Side-chain swaps in a minibinder against a cyclophilin-like fold protein

The target was a cyclophilin-like fold protein from Actinomycetes.

Target sequence: MTDTRRRTIAGVSASMLLLASCSSASEDVGGQSPTTSADAPSSTSDASTVVGTVVRFRNDRQTVDVVMDNNTAATADLVAMLPLTLTIDDFASSEKVAYLPRELNHAGTPGSDPDNGDFVYYVPWGNLVFYYDATGIEFSEDTLHLGTFDATAEQLARLEGGIVTAEVAT

Starting binder sequence: NEVIILEQGPYTAEAEREEFNGSEMISLKLTGTDAASLSLDEAREIAEKFAREYIEIMGLDPDEVMAKAKSKIRRDGDSYVLWLKV

Modelled complex:
Amino acid sequence: MTDTRRRTIAGVSASMLLLASCSSASEDVGGQSPTTSADAPSSTSDASTVVGTVVRFRNDRQTVDVVMDNNTAATADLVAMLPLTLTIDDFASSEKVAYLPRELNHAGTPGSDPDNGDFVYYVPWGNLVFYYDATGIEFSEDTLHLGTFDATAEQLARLEGGIVTAEVAT
Amino acid sequence: NEVIILEQGPYTAEAEREEFNGSEMISLKLTGTDAASLSLDEAREIAEKFAREYIEIMGLDPDEVMAKAKSKIRRDGDSYVLWLKV
Repeated sequence: MTDTRRRTIAGVSASMLLLASCSSASEDVGGQSPTTSADAPSSTSDASTVVGTVVRFRNDRQTVDVVMDNNTAATADLVAMLPLTLTIDDFASSEKVAYLPRELNHAGTPGSDPDNGDFVYYVPWGNLVFYYDATGIEFSEDTLHLGTFDATAEQLARLEGGIVTAEVAT
Repeated sequence: NEVIILEQGPYTAEAEREEFNGSEMISLKLTGTDAASLSLDEAREIAEKFAREYIEIMGLDPDEVMAKAKSKIRRDGDSYVLWLKV
């Protein structure tokens, strides 16, 4: 039996995101750089070095700090990529997302069932997520928990509309 | 953006194109009798069948589009919403 199909066309305006500022300017030379861009052979002796690391997302209007709370391949690789510049956008009126310049190494990283205040890497699309309304999200192997933040949807919204820096705060 | 409604059996899909972060995507809302009782995996399978039909309506190859990235899906009350990158 073939489906009964019908079409309804409705137009909806989309808002454009403005990339007005060049950035950067946050001269916070926060002196702590875990900069081990040197080889990484001693990883075995520092298995928990990223737990408690604060990653600071900031523009000229808002700062949101994320505390890394586990030491998985994904958290370690994210911290190793910092500092970054990126943009943050709202998705589905439930989460703020930022795309990374490359895929994280996430071998062996377990999935999660996010809650509000969770900071996550979504593997299939290669983006970071700040969840402020996780209603309707279920456990997924693709949703990798990285840490937590304490910010409202309005505070997160102040990171939109321009360049955001992400860097280790401590 | 144009919304297209597709139906098969007990399910209805409302599909449309939208733009996010400089890329096009498809959003598809899956509703129907007992949709709320579907698991995430079951809902994805059903919604992706509708998404393949919609991709063909767009004049694109469903296999090429769906190979770009795995769909994102979220439960929304008694329904599901699926997103695909185009």

All structures and reported effects were computational predictions, not measurements.

Round 1 tested M25R in binder strand 3, where Met25 lay against target Phe91 and Trp125. The swap greatly decreased predicted affinity. No reliable binding pose emerged, perhaps because this aromatic patch accommodated a charge poorly in place of methionine.

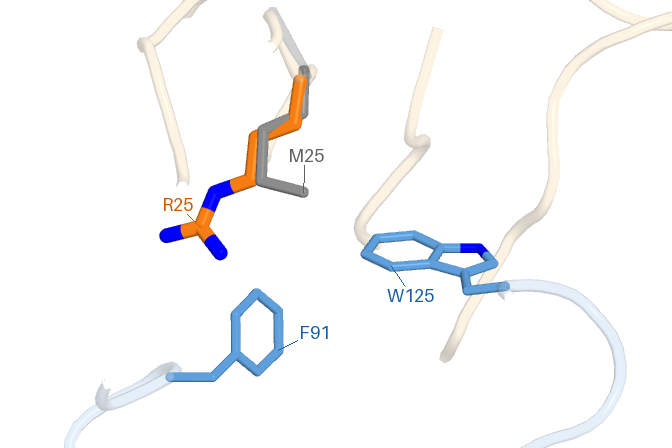
M25R on the parent pose with target Phe91 and Trp125 (old side chain gray, new orange, target residues blue). Only one of the repeated predictions is pictured each time, with dashes for its possible hydrogen bonds; some don't hold up in repeat predictions, and the text doesn't count them.

Round 2 tested E7Y in strand 1, where binder Glu7 formed a salt bridge with target Arg6. The binder was predicted to grip about the same, and the swap was not kept. The pose shifted and the bridge vanished, but new links, including binder Glu2 to target Arg7 and binder Val3 to the target Arg5 backbone, may have compensated.

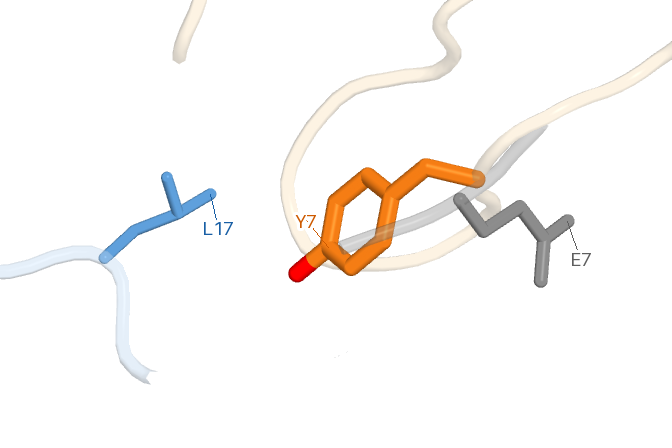
E7Y with target Leu17.

Round 3 combined A69L+K72A+R74E+L84F. In binder strand 4, Lys72 paired with target Glu95 amid aromatic rings, and Arg74 hydrogen-bonded to target Ser94, Asp133 and Thr135. Binder Ala69 and Leu84 grazed target Trp125. The modelled interface was far worse than that of the parent sequence. Docking became uncertain, plausibly through loss of the two basic side chains, although no swap was isolated.

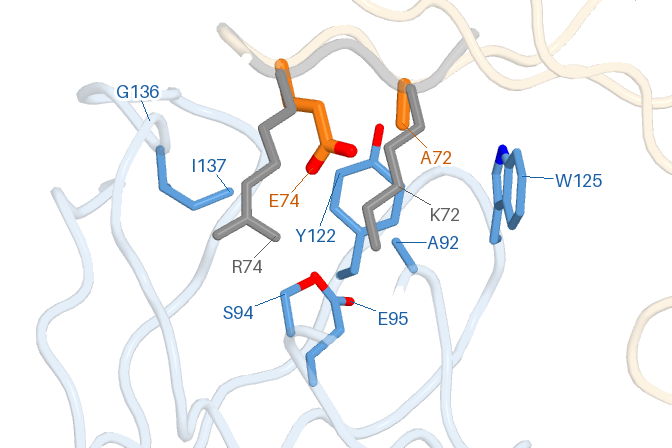
R74E+K72A on the parent pose with target Ser94, Glu95, Tyr122 and Trp125.

Round 4 combined N21D+E53K+I57M+A69G. Binder loop residues Asn21 and Ala69 lay by target Tyr99 and Trp125, respectively, while helical Glu53 and Ile57 met target Arg5 and Arg7. The variant was predicted to bind more loosely. The pose moved, both helix contacts disappeared, and binder Asp21 sat near target Asp89, where repulsion may have contributed.

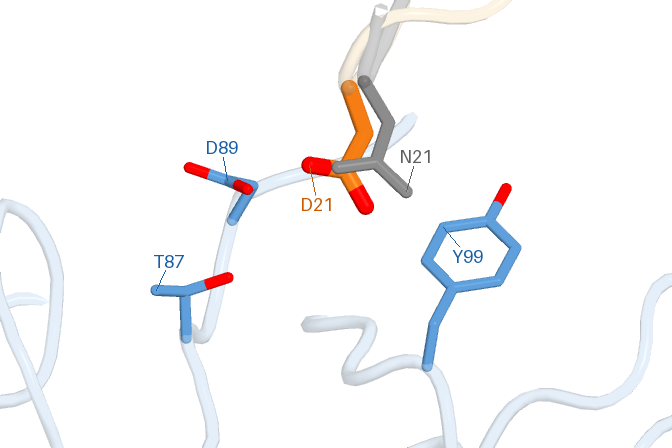
N21D with target Thr87, Asp89 and Tyr99.

Round 5 tested K72N. Binder Lys72 rested against target Phe91, Tyr122 and Trp125 while bridging to Glu95. The swap decreased predicted affinity. Asparagine retained only target Tyr122 and Trp125, and binder Arg74 and Arg75 lost target Gly136. Lysine's length and charge probably both helped seat strand 4.

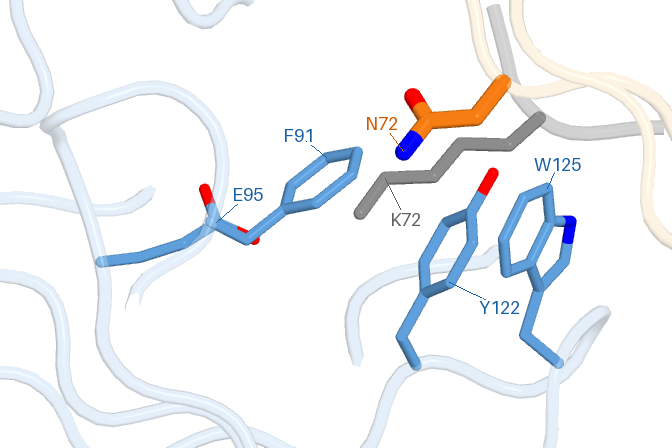
K72N with target Phe91, Glu95, Tyr122 and Trp125.

Round 6 combined Q8K+I57R+K72Y+K85W. Binder Gln8 had no stable partner, while Ile57, Lys72 and Lys85 met target Arg7, Glu95 and Trp125, respectively. The predicted grip was far worse. No dependable pose remained to explain this, though tyrosine could not have preserved the salt bridge to target Glu95.

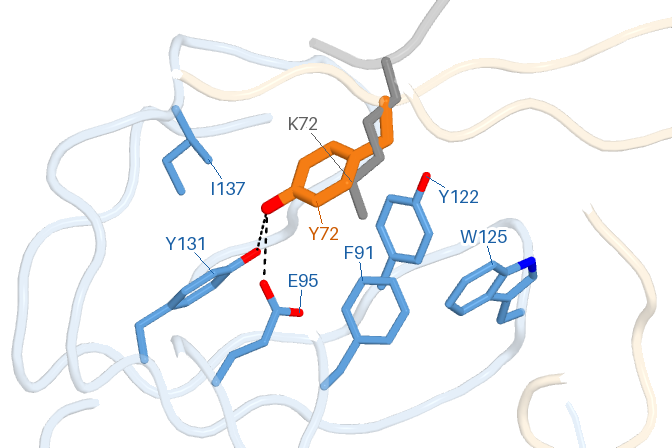
K72Y with target Phe91, Glu95, Tyr122 and Trp125.

Round 7 combined E53L+S71D+R75K+Y80W. Binder Glu53 paired with target Arg5, and the binder Ser71 backbone bonded to target Tyr122. Binder Arg75 held target Gly136 and Glu138, the latter also brushed by binder Tyr80. The computed interface was far poorer than the parent's. The binder could not be placed reliably, leaving the cause unresolved.

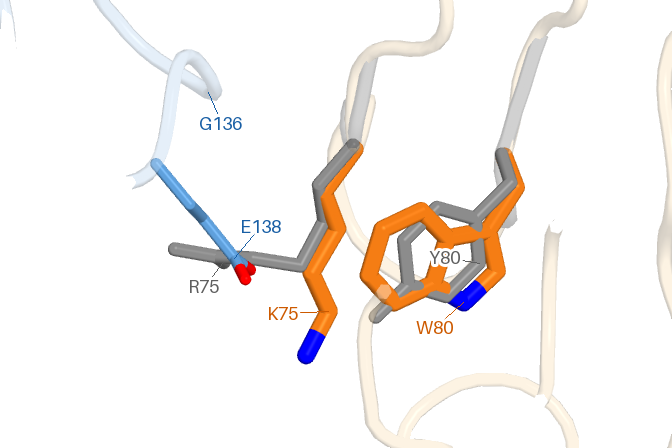
R75K+Y80W on the parent pose with target Gly136 and Glu138.

Round 8 combined E16V+N21P+S39T+E53D. Of these binder residues, only Asn21 and Glu53 had steady partners, target Tyr99 and Arg5. Binding was predicted to loosen. Both contacts were lost, and binder Phe20 left target Asp89, Asp90 and Val97, possibly because the adjacent proline reshaped the loop.

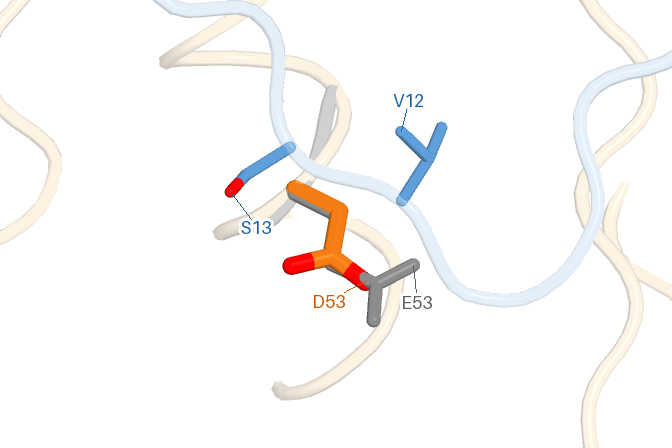
E53D with target Val12 and Ser13.

Round 9 tested K70Y in a binder loop, where Lys70 touched target Pro124, bonded through its backbone to target Trp125 and paired with target Asp142. The swap lowered predicted affinity. In a shifted pose, tyrosine added packing against target Tyr122 and hydrogen-bonded to Asp142, apparently a poor substitute for the salt bridge.

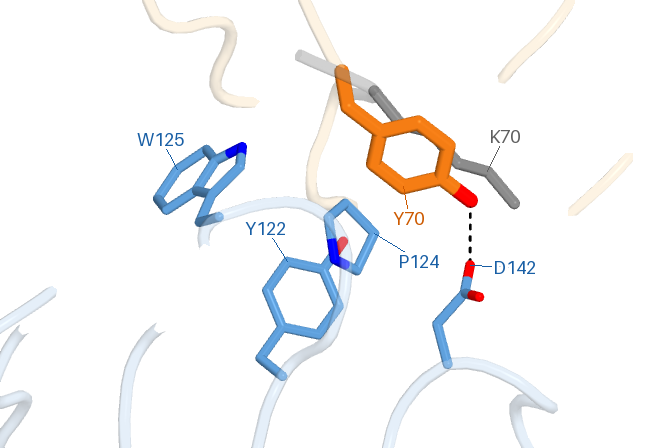
K70Y with target Tyr122, Pro124, Trp125 and Asp142.

Round 10 tested E7D, shortening the binder side chain that paired with target Arg6. The modelled grip was about the same, and the starting sequence remained the parent. Aspartate found no lasting partner, suggesting, as with tyrosine here, that this salt bridge was dispensable.

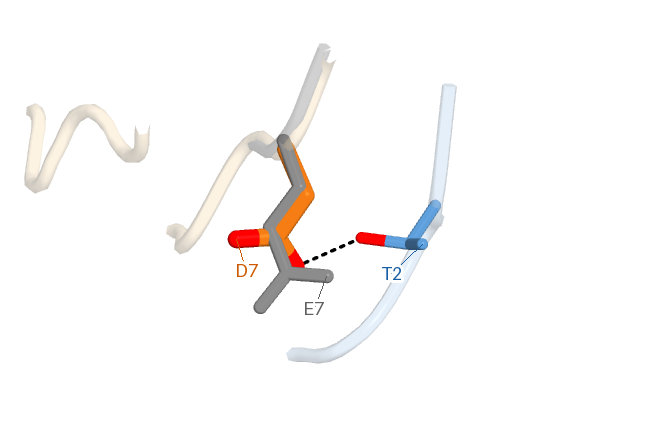
E7D with target Thr2.

Round 11 tested V81K in strand 5, where binder Val81 made no consistent target contact. The predicted interface was better, and this variant became the parent sequence. Lys81 had no steady partner either, so its contacts did not explain the gain. The pose shifted, however, and binder strand 1 now paired with the target backbone at Arg5 and Arg7, suggesting an indirect effect.

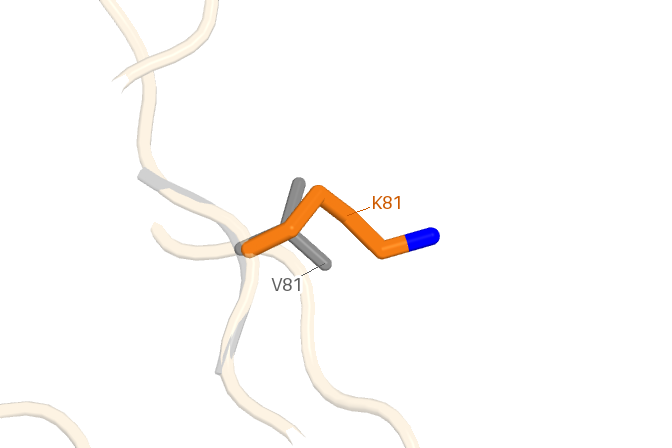
V81K, with no target residue close enough to draw.

Round 12 tested I5V in strand 1. Binder Ile5 touched target Thr4 and Arg6 and made backbone hydrogen bonds with target Arg5 and Arg7. The variant was predicted to bind much like the parent sequence and was not kept. Valine bonded to target Arg7 and Ile9 and touched Thr8, apparently a comparable pairing two residues along.

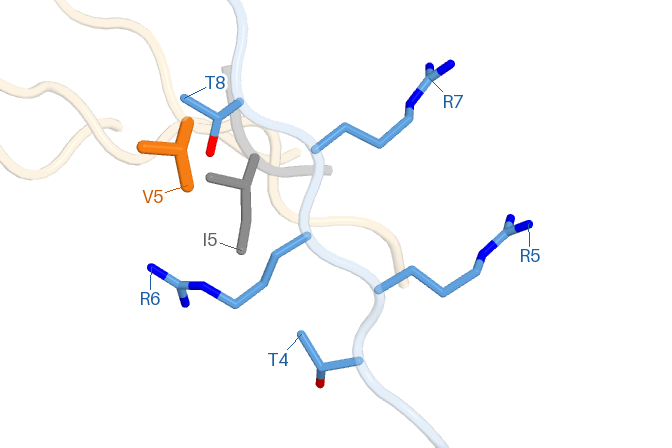
I5V with target Thr4 through Thr8.

Round 13 tested K70L, at the binder lysine engaging target Pro124, Trp125 and Asp142. The swap decreased computed affinity. Leucine only skimmed the surface. Together with the tyrosine result, this suggested that a positive charge near target Asp142 mattered more than hydrophobic bulk.

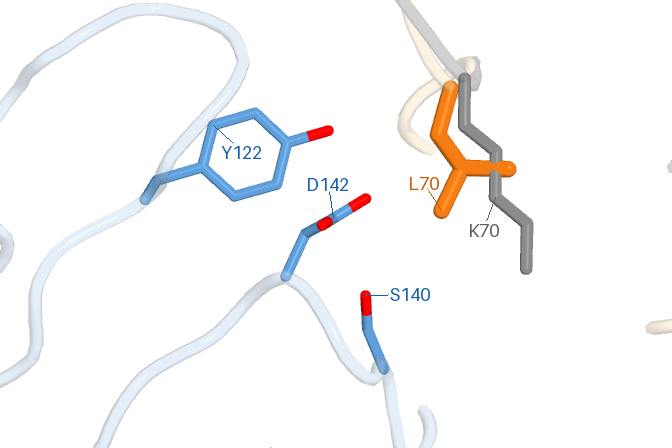
K70L with target Tyr122, Ser140 and Asp142.

Round 14 combined I5V+Y11F+R17Q+M25L. Binder Ile5 paired with the target's N-terminal strand, and binder Met25 touched target Phe91 and Trp125. Tyr11 and Arg17, in binder strand 2, had no stable partners. The binder was predicted to grip better and became the parent sequence. Binder Val5 again paired with target Arg7 and Ile9, while Leu25 kept only target Trp125. Binder Asn1 gained backbone bonding to target Arg5, and binder Glu53 reached target Val12. Extended strand pairing may have helped, but I5V alone had been neutral, and no single swap could be credited.

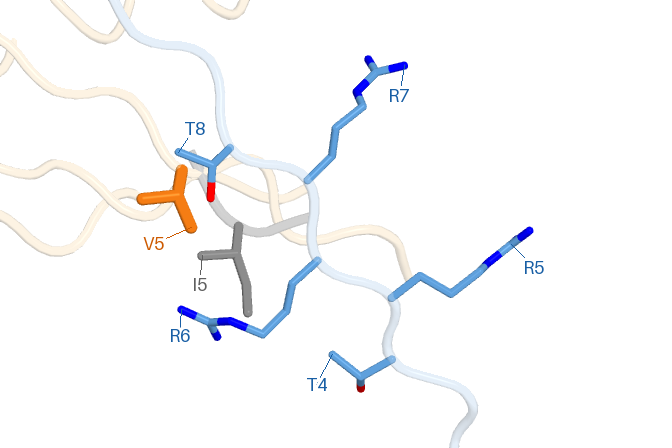
I5V with target Thr4, Arg5, Arg6, Arg7 and Thr8.

Round 15 combined V3W+E7K+E14K+F50I. Binder Val3 and Glu7 paired with the backbone of the target's N-terminal strand, binder Glu14 bridged to target Arg6, and binder Phe50, in the helix, had no steady partner. The modelled interface was far worse than the parent's. The pose shifted, none of the new residues held the target, and binder Asn1 lost its backbone bonds. Added bulk and reversed charges beside an arginine-rich strand may together have disrupted the pairing.

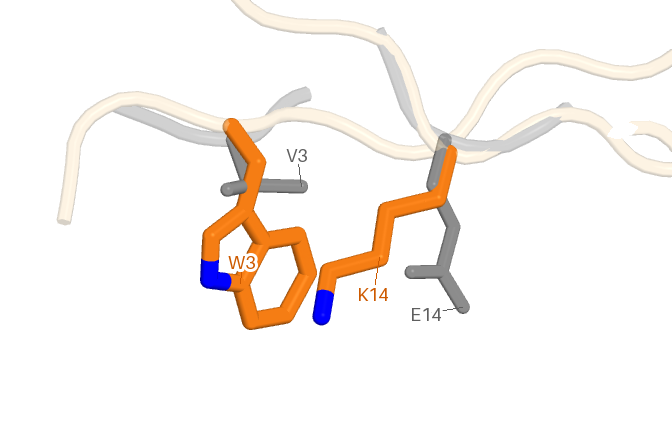
V3W+E14K, with no target residue close enough to draw.

Round 16 combined L6A+E7D+F20W+L40D. Binder Leu6 and Glu7 engaged target Ile9. Phe20 in binder strand 2 covered target Asp89, Asp90, Phe91, Val97 and Tyr99, and Leu40 in the binder helix touched target Ile137 and Glu138. Predicted binding was much looser. Binder Ala6 still touched target Ile9, but Asp7 lost its backbone bond, and Trp20 left target Asp89 while reaching Trp125. Binder Asp40 sat near the like-charged target Glu138, and binder Lys70 lost its salt bridge. Repulsion and weakened strand pairing were plausible contributors.

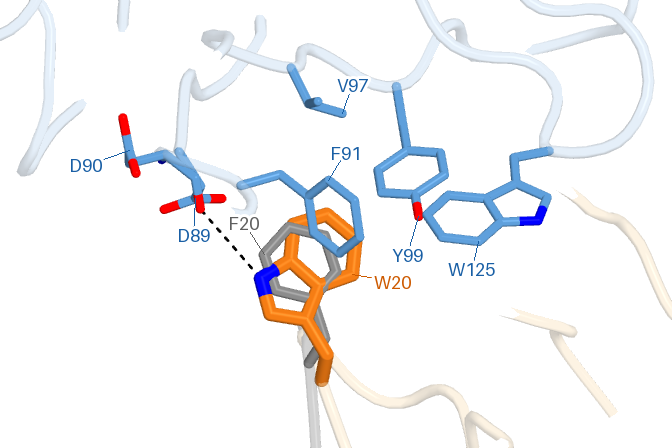
F20W with target Asp89, Asp90, Phe91, Val97, Tyr99 and Trp125.

Round 17 combined Q8R+S37G+K70R+W83D. Binder Gln8 bonded to target Ser13, binder Lys70 paired with target Asp142, and binder Ser37 lacked a stable partner. Trp83 in binder strand 5 lay against target Phe91, Ala92 and Trp125. The expected grip was far worse. No trustworthy pose emerged; placing aspartate against the aromatic patch was a likely, but not isolated, cause.

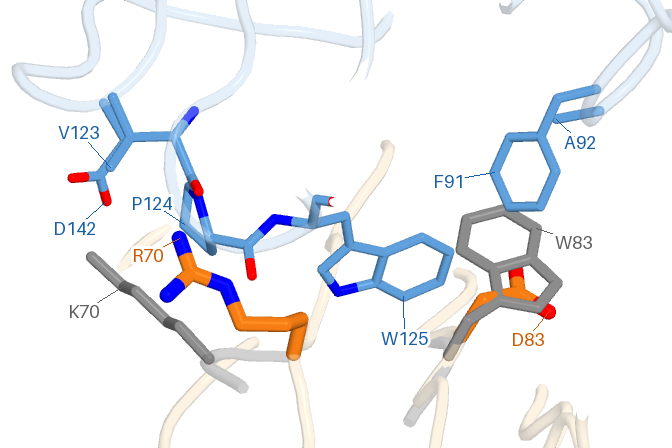
K70R+W83D on the parent pose with target Phe91, Ala92, Trp125 and Asp142.

The best design came from round 14 and carried I5V+Y11F+R17Q+M25L+V81K. It was predicted to bind far better than the starting binder, with a confidently modelled interface.

Final binder sequence: NEVIVLEQGPFTAEAEQEEFNGSELISLKLTGTDAASLSLDEAREIAEKFAREYIEIMGLDPDEVMAKAKSKIRRDGDSYKLWLKV

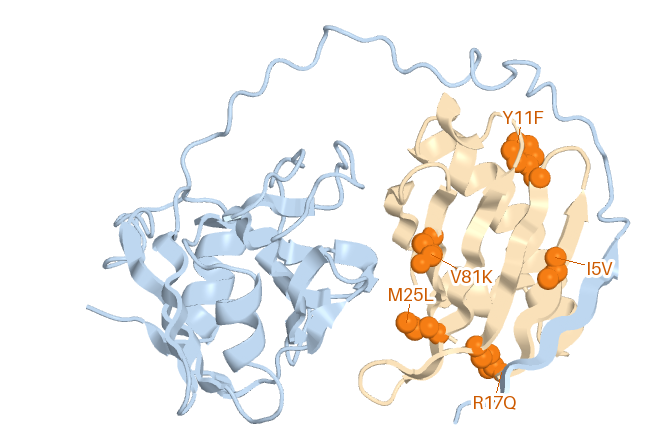
The final complex, with the target pale blue, the binder pale orange and side chains differing from the start as orange spheres.

Overall, the predictions favored a binder whose first strand paired, through the backbone of positions 1, 3, 5 and 7, with the target strand from Asp3 to Ile9. Valine suited binder position 3 and valine or isoleucine position 5, with binder Glu14 facing target Arg6. Hydrophobic binder side chains (Phe20, Trp83 and methionine or leucine at 25) covered the patch around target Phe91 and Trp125, and binder Leu40 met target Ile137. Single swaps most directly supported lysines at binder positions 70 and 72, opposite target Asp142 and Glu95, and at 81, away from direct contact. Binder Arg74 and Arg75 held the target loop from Asp133 to Glu138. The predictions disfavored arginine at binder position 25 and uncharged replacements at 70 or 72. Less certainly, because the evidence came from combined swaps, they disfavored bulk at binder position 3, lysine at 14, and acids facing the target's aromatic patch, Asp89 or Glu138.